# Editing a minibinder against a DUF934 protein

The target is a DUF934 domain-containing protein from Pseudomonadota, possibly just one domain of it.

Target sequence: MQLVKGNRRIQDHWVRLDGEAQIPDVGDIIVPITRWPADRSMLLARKGGVGVVIEGGDSLEAIREDLEQITLVVLDFPSFADGRNYSNARLLRERHRYTGELRAVGEVLRDQLFYLARCGIDAYEVRDDCDIDDFLLGLNDFSQVYQATGDDRTPIYRLRARAS

The site spans helices, loops and a little strand, mixing aromatic and aliphatic side chains with charges of both signs. The binder has 81 residues in two helices and begins without a reliable pose on the target.

Starting binder: DEEIEEIIKYAEEIIYDFERLFFSTVKERKKEKKKLKKKKKKKKKKTKKIEKKIKKLKEKMIILMEIMDLIMKIIYKLIDN

Every structure here is computed, and every verdict on binding is a prediction from a modelled interface, not a measurement. Each mutant is made from and compared with the incumbent, the best design so far. Edited residues always belong to the binder.

## Mutant 1

Problem: With glutamate in place of Ile8 and valine in place of Ile79, would binding get stronger?

Solution: No, predicted binding stays about the same. Neither design docks convincingly, so there are no contacts to interpret. The starting binder remains the incumbent.

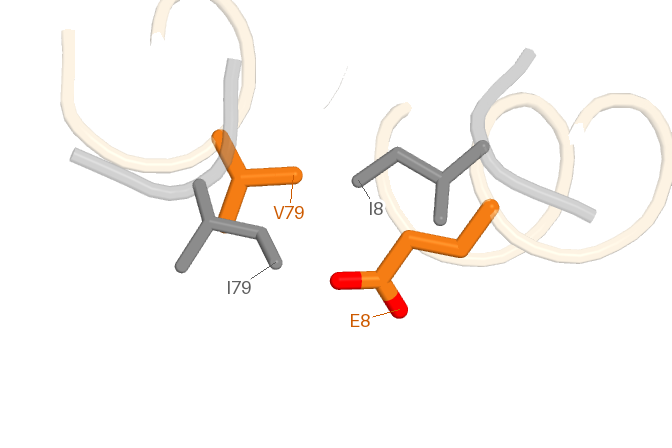
Glutamate in place of Ile8 and valine in place of Ile79, old side chains gray and new orange, with no target residue (otherwise blue) near enough to draw. Throughout, dashed lines are the polar contacts of just the one model drawn; only those that persist from model to model count as bonds in the text.

## Mutant 2

Problem: Is the mutant with aspartate in place of Glu66 and asparagine in place of Lys73 going to bind worse?

Solution: No, it is predicted to bind about equally. Shortening an acid and removing a positive charge on helix 2 leaves the pose uncertain. Neither edit is kept.

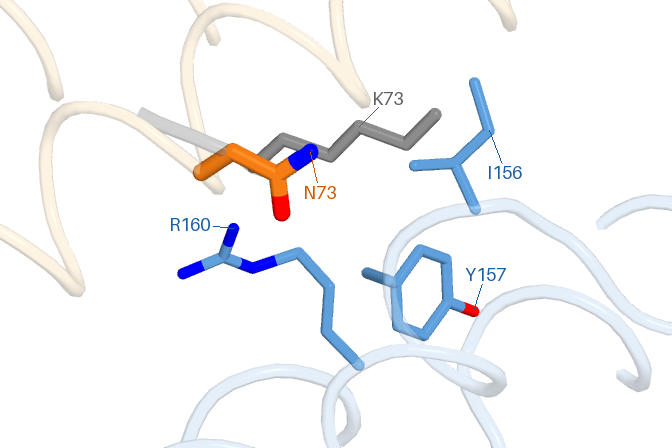
Asparagine in place of Lys73, with target Ile156, Tyr157 and Arg160.

## Mutant 3

Problem: True or false: leucine in place of Tyr76 would boost affinity.

Solution: True, predicted affinity goes up. A credible pose appears, with Leu76, near the end of helix 2, resting against target Leu91 and Glu94. A compact nonpolar side chain probably fits this helical surface better than a bulky phenol. This mutant becomes the incumbent.

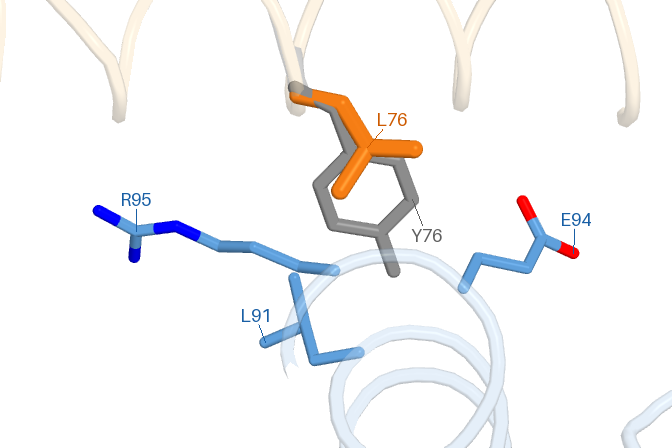
Leucine in place of Tyr76, overlaid in the new pose, with target Leu91, Glu94 and Arg95.

## Mutant 4

Problem: Classify binding with leucine in place of Ile14 and tyrosine in place of Leu76 as increased, decreased or unchanged.

Solution: Decreased, by prediction. The pose becomes unreliable. Ile14 has no consistent target contact, whereas Leu76 meets target Leu91 and Glu94, so the return to tyrosine is the likelier cause. The incumbent stands.

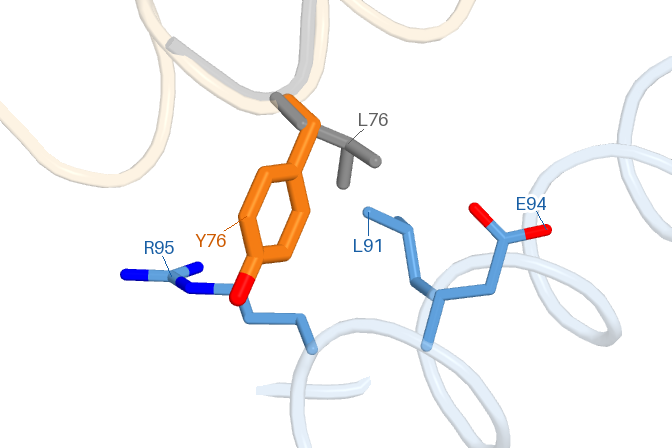
Tyrosine in place of Leu76, overlaid in the incumbent's pose, with target Leu91, Glu94 and Arg95.

## Mutant 5

Problem: If the binder carried lysine in place of Tyr16 and asparagine in place of Asp80, would binding strengthen?

Solution: No, modelled binding weakens greatly. In the incumbent, Tyr16 lies against target Gly83 and Asp80 forms a salt bridge with target Arg95; the mutant has no dependable placement. Losing either the ring or the acid could be responsible, and both edits are dropped.

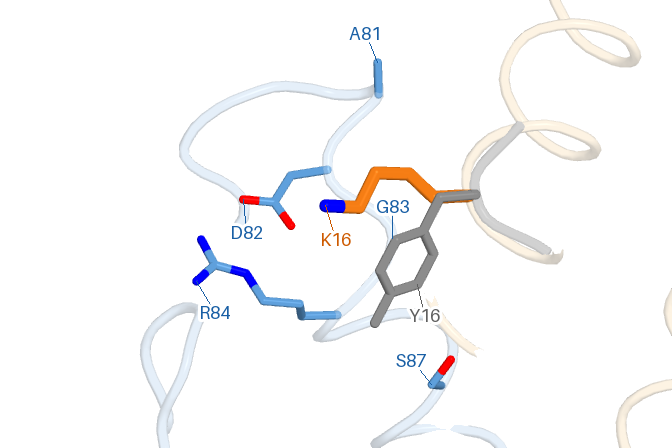
Lysine in place of Tyr16, overlaid in the incumbent's pose, with target Asp82, Gly83 and Arg84.

## Mutant 6

Problem: Will isoleucine in place of Lys58 and phenylalanine in place of Ile62 make binding worse?

Solution: Yes, it is predicted to be far worse. Ile62 sits against target Val145, which Lys58 only grazes, and the mutant no longer docks convincingly. The larger ring may crowd the interface, though the edits are not tested separately. The incumbent stays.

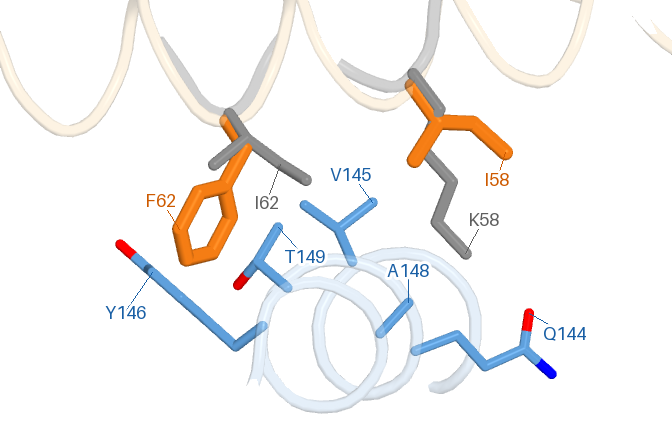
Isoleucine in place of Lys58 and phenylalanine in place of Ile62, overlaid in the incumbent's pose, with target Val145 and Tyr146.

## Mutant 7

Problem: True or false: methionine in place of Phe23 and arginine in place of Lys27 would raise affinity.

Solution: True, computed affinity rises sharply. Phe23 contacts target Phe80, Tyr86, Gln112 and Tyr115; in a shifted pose, Met23 meets target Ala81, Tyr86 and Gln112. Where Lys27 has no steady partner, Arg27 hydrogen-bonds to the backbone of target Ser79 and forms a salt bridge with target Glu107. Binder Glu19 also gains contacts with target Gly83 and Ser87, and binder Phe22 with target Tyr86.

Flexible methionine may let helix 1 settle while arginine's branched tip ties it to the target loops, but neither edit can take sole credit. Both enter the incumbent.

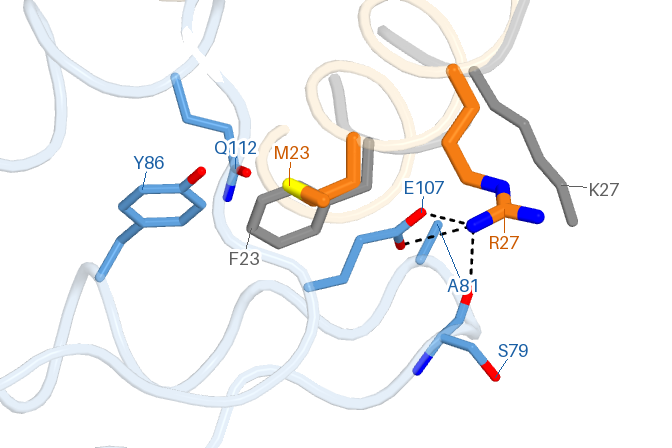
Methionine in place of Phe23 and arginine in place of Lys27, overlaid in the new pose, with target Ser79, Ala81, Tyr86, Glu107 and Gln112.

## Mutant 8

Problem: Is binding increased, decreased or unchanged by arginine in place of Lys33?

Solution: Essentially unchanged in the prediction. Either side chain pairs with target Asp111, suggesting that positive charge suffices. Binder Arg27 adds contacts with target Phe80 to no clear benefit, and Lys33 stays.

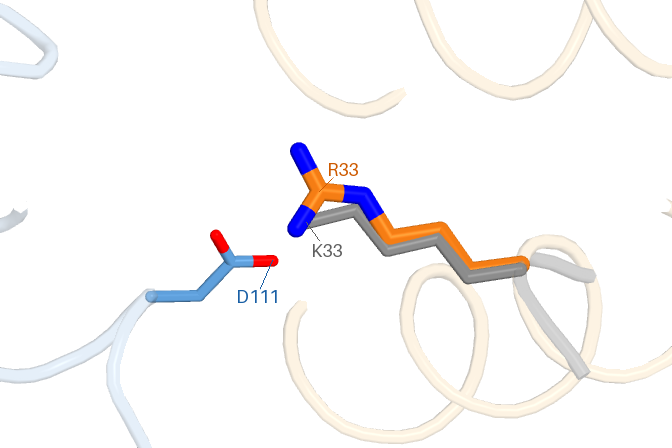
Arginine in place of Lys33, with target Asp111.

## Mutant 9

Problem: Would leucine in place of both Lys58 and Ile62 strengthen binding?

Solution: No, predicted binding is much weaker. Both incumbent residues now touch target Phe142, and Lys58 hydrogen-bonds to the backbone of target Asp141. Leucine's side chain cannot make that bond and branches differently from isoleucine's; either difference might explain why the pose becomes uncertain. The incumbent holds.

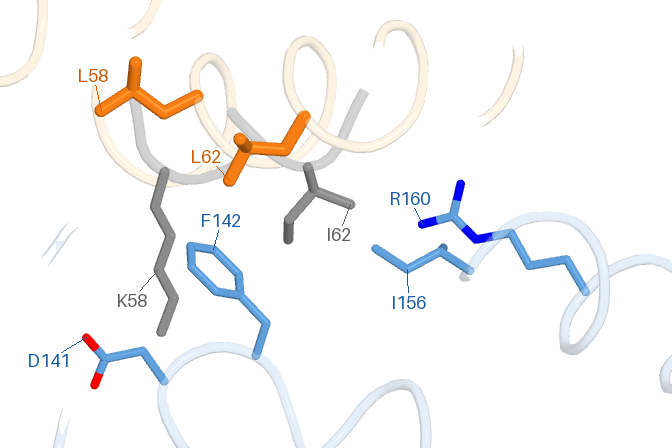
Leucine in place of Lys58 and Ile62, overlaid in the incumbent's pose, with target Asp141 and Phe142.

## Mutant 10

Problem: Is the mutant with glutamine in place of Glu19 going to bind worse?

Solution: No, modelled binding is about equal. Glutamine keeps the packing against target Gly83 and Tyr86 and a hydrogen bond to target Ser87, but loses the bond to that serine's backbone. Binder Asp69 gains a hydrogen bond to target Tyr115. The charge at position 19 seems dispensable, but the edit is not kept.

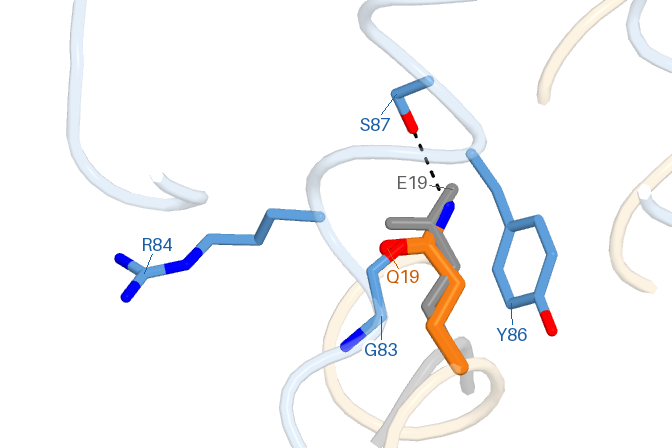
Glutamine in place of Glu19, with target Gly83, Tyr86 and Ser87.

## Mutant 11

Problem: True or false: methionine in place of Phe22 and glutamine in place of Asp69 would boost affinity.

Solution: False; expected affinity falls steeply. Phe22 nestles against target Tyr86 and Tyr115, while Asp69 forms salt bridges with target Arg90 and Arg118. The mutant lacks a trustworthy pose, plausibly through lost aromatic packing, lost charge pairing or both. The incumbent remains.

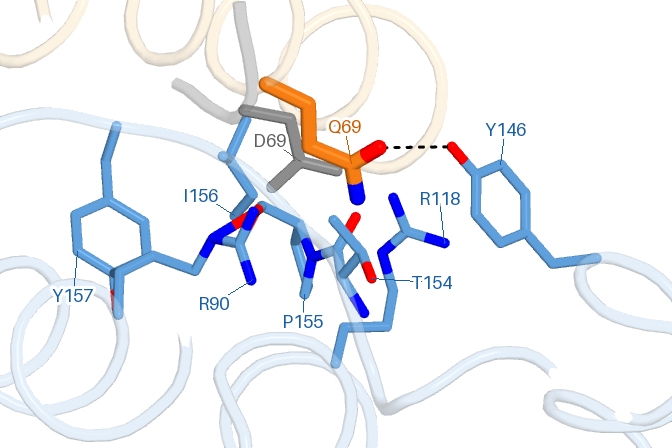
Glutamine in place of Asp69, with target Arg90, Arg118 and Tyr146.

## Mutant 12

Problem: Classify binding with leucine in place of both Met61 and Lys73 as increased, decreased or unchanged.

Solution: Roughly unchanged, as computed. Leu61 meets target Asp111 and Phe142 as methionine does, and Leu73 merely brushes target Arg160, where lysine has no steady contact. Small packing gains and losses elsewhere may cancel. Neither edit carries forward.

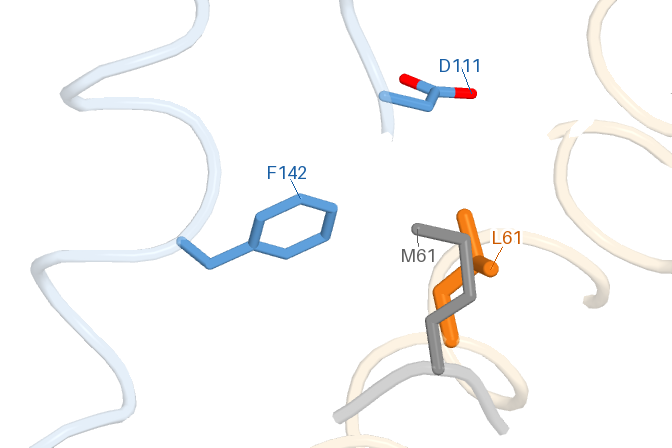
Leucine in place of Met61, with target Asp111 and Phe142.

## Mutant 13

Problem: With phenylalanine in place of Tyr16 and tyrosine in place of Met65, would binding get stronger?

Solution: No, it is predicted to stay about level. Either ring at position 16 leans on target Arg84, so the hydroxyl appears unnecessary. Tyr65 retains target Tyr115 but trades target Phe114 and Phe142 for Arg118 and Cys119. Other contacts come and go without net benefit, and the incumbent stands.

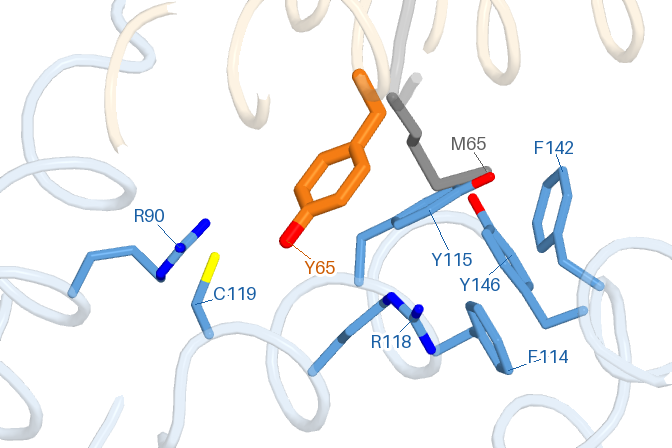
Tyrosine in place of Met65, with target Phe114, Tyr115, Arg118, Cys119 and Phe142.

## Mutant 14

Problem: Will glutamine in place of Met61 and arginine in place of Lys73 make binding worse?

Solution: Yes, predicted binding is worse. Polar Gln61 keeps target Phe142 but loses target Asp111, and binder Met72 loses target Leu91. Unlike the unengaged lysine, Arg73 comes close to target Arg118. Poorer packing and charge repulsion may both contribute. The edits are dropped.

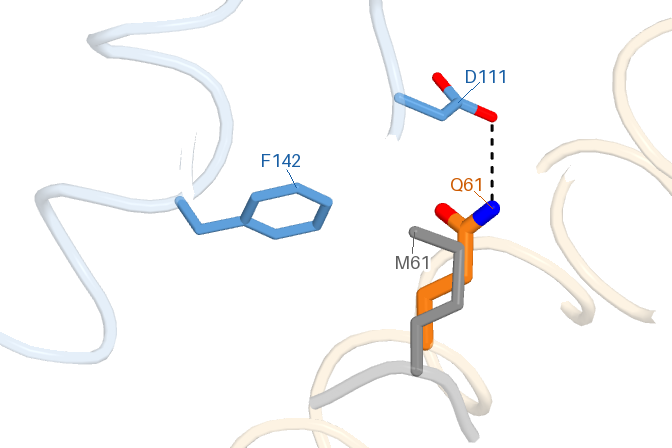
Glutamine in place of Met61, with target Asp111 and Phe142.

## Mutant 15

Problem: True or false: serine in place of Val26 would raise affinity.

Solution: False; computed affinity goes down. Valine fits against target Leu109, Asp111 and Gln112, which the smaller, polar serine scarcely reaches. Nonpolar bulk apparently matters here, and Val26 stays.

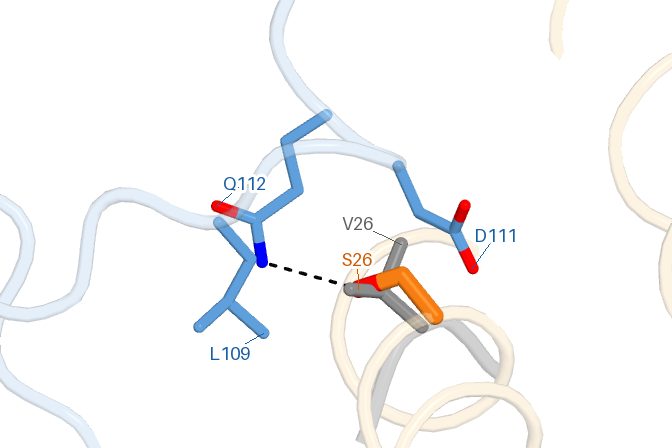
Serine in place of Val26, with target Leu109, Asp111 and Gln112.

## Mutant 16

Problem: Is binding increased, decreased or unchanged by phenylalanine in place of Met23 and tyrosine in place of Leu76?

Solution: Greatly decreased, by prediction. Met23 contacts target Ala81, Tyr86 and Gln112, and Leu76 contacts target Glu94. With both rings restored, no reliable pose remains, despite binder Arg27. This fits the earlier results for Tyr76 but leaves Phe23's share unknown. The incumbent holds.

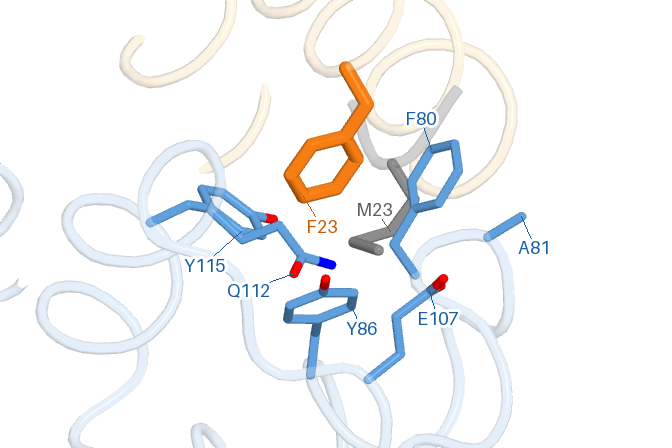
Phenylalanine in place of Met23, with target Phe80, Ala81, Tyr86 and Gln112.

## Mutant 17

Problem: If the binder carried histidine in place of Lys30 and glutamate in place of Lys73, would binding strengthen?

Solution: Yes, predicted binding gets stronger. His30 touches target Leu109 as lysine does, while position 73 goes from no steady partner to a salt bridge with target Arg90. Binder Arg27 gains a hydrogen bond to the backbone of target Phe80, and binder Asp69 to target Tyr115. Charge reversal beside the target's arginines is the likelier explanation, though it is not isolated. Both edits are kept.

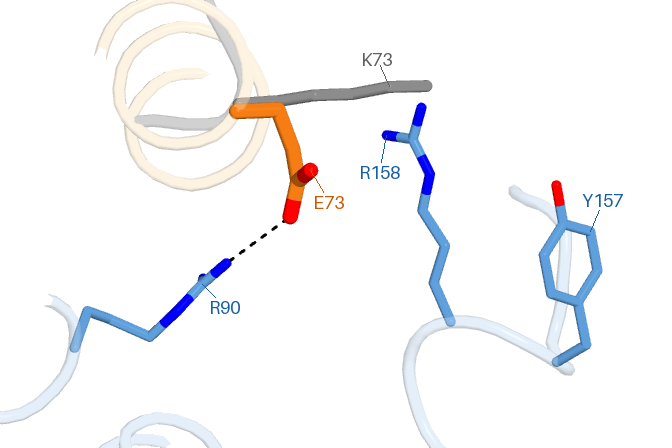
Glutamate in place of Lys73, with target Arg90, Tyr157 and Arg158.

## The resulting design

Mutant 17 is the best overall, with a confidently modelled interface and far better predicted binding than the start. It carries Met23, Arg27, His30, Glu73 and Leu76.

Final binder: DEEIEEIIKYAEEIIYDFERLFMSTVRERHKEKKKLKKKKKKKKKKTKKIEKKIKKLKEKMIILMEIMDLIMEIILKLIDN

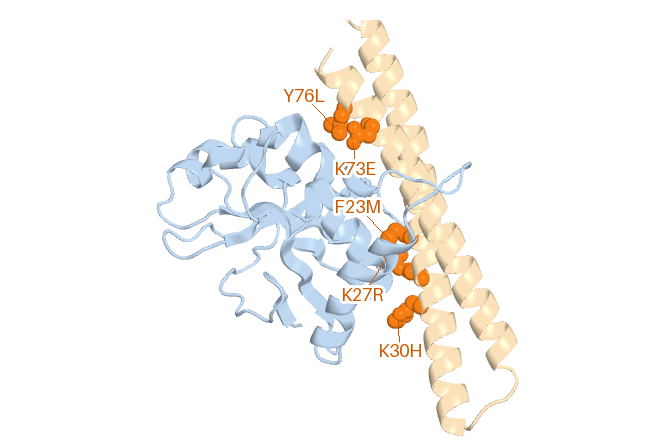
The final complex, target pale blue and binder pale orange, with side chains that differ from the start as orange spheres.

## What this target wants

On binder helix 1, the predictions favor nonpolar packing from Phe22, Met23 and Val26 around target Tyr86, Gln112 and Tyr115, with binder Arg27 reaching target Glu107 and the nearby loop backbone. Position 16 tolerates tyrosine or phenylalanine, 19 glutamate or glutamine, and 33 lysine or arginine.

On helix 2, they favor Lys58 and Ile62 against target Phe142, methionine or leucine at 61, and methionine or tyrosine at 65. Acids at 69 and 73 suit the patch formed by target Arg90 and Arg118, and leucine suits 76.

The predictions disfavor tyrosine at binder position 76 and serine at 26. Paired edits also caution against replacing Lys58 and Ile62, removing ring and acid together at 16 and 80 or at 22 and 69, and combining glutamine at 61 with arginine at 73.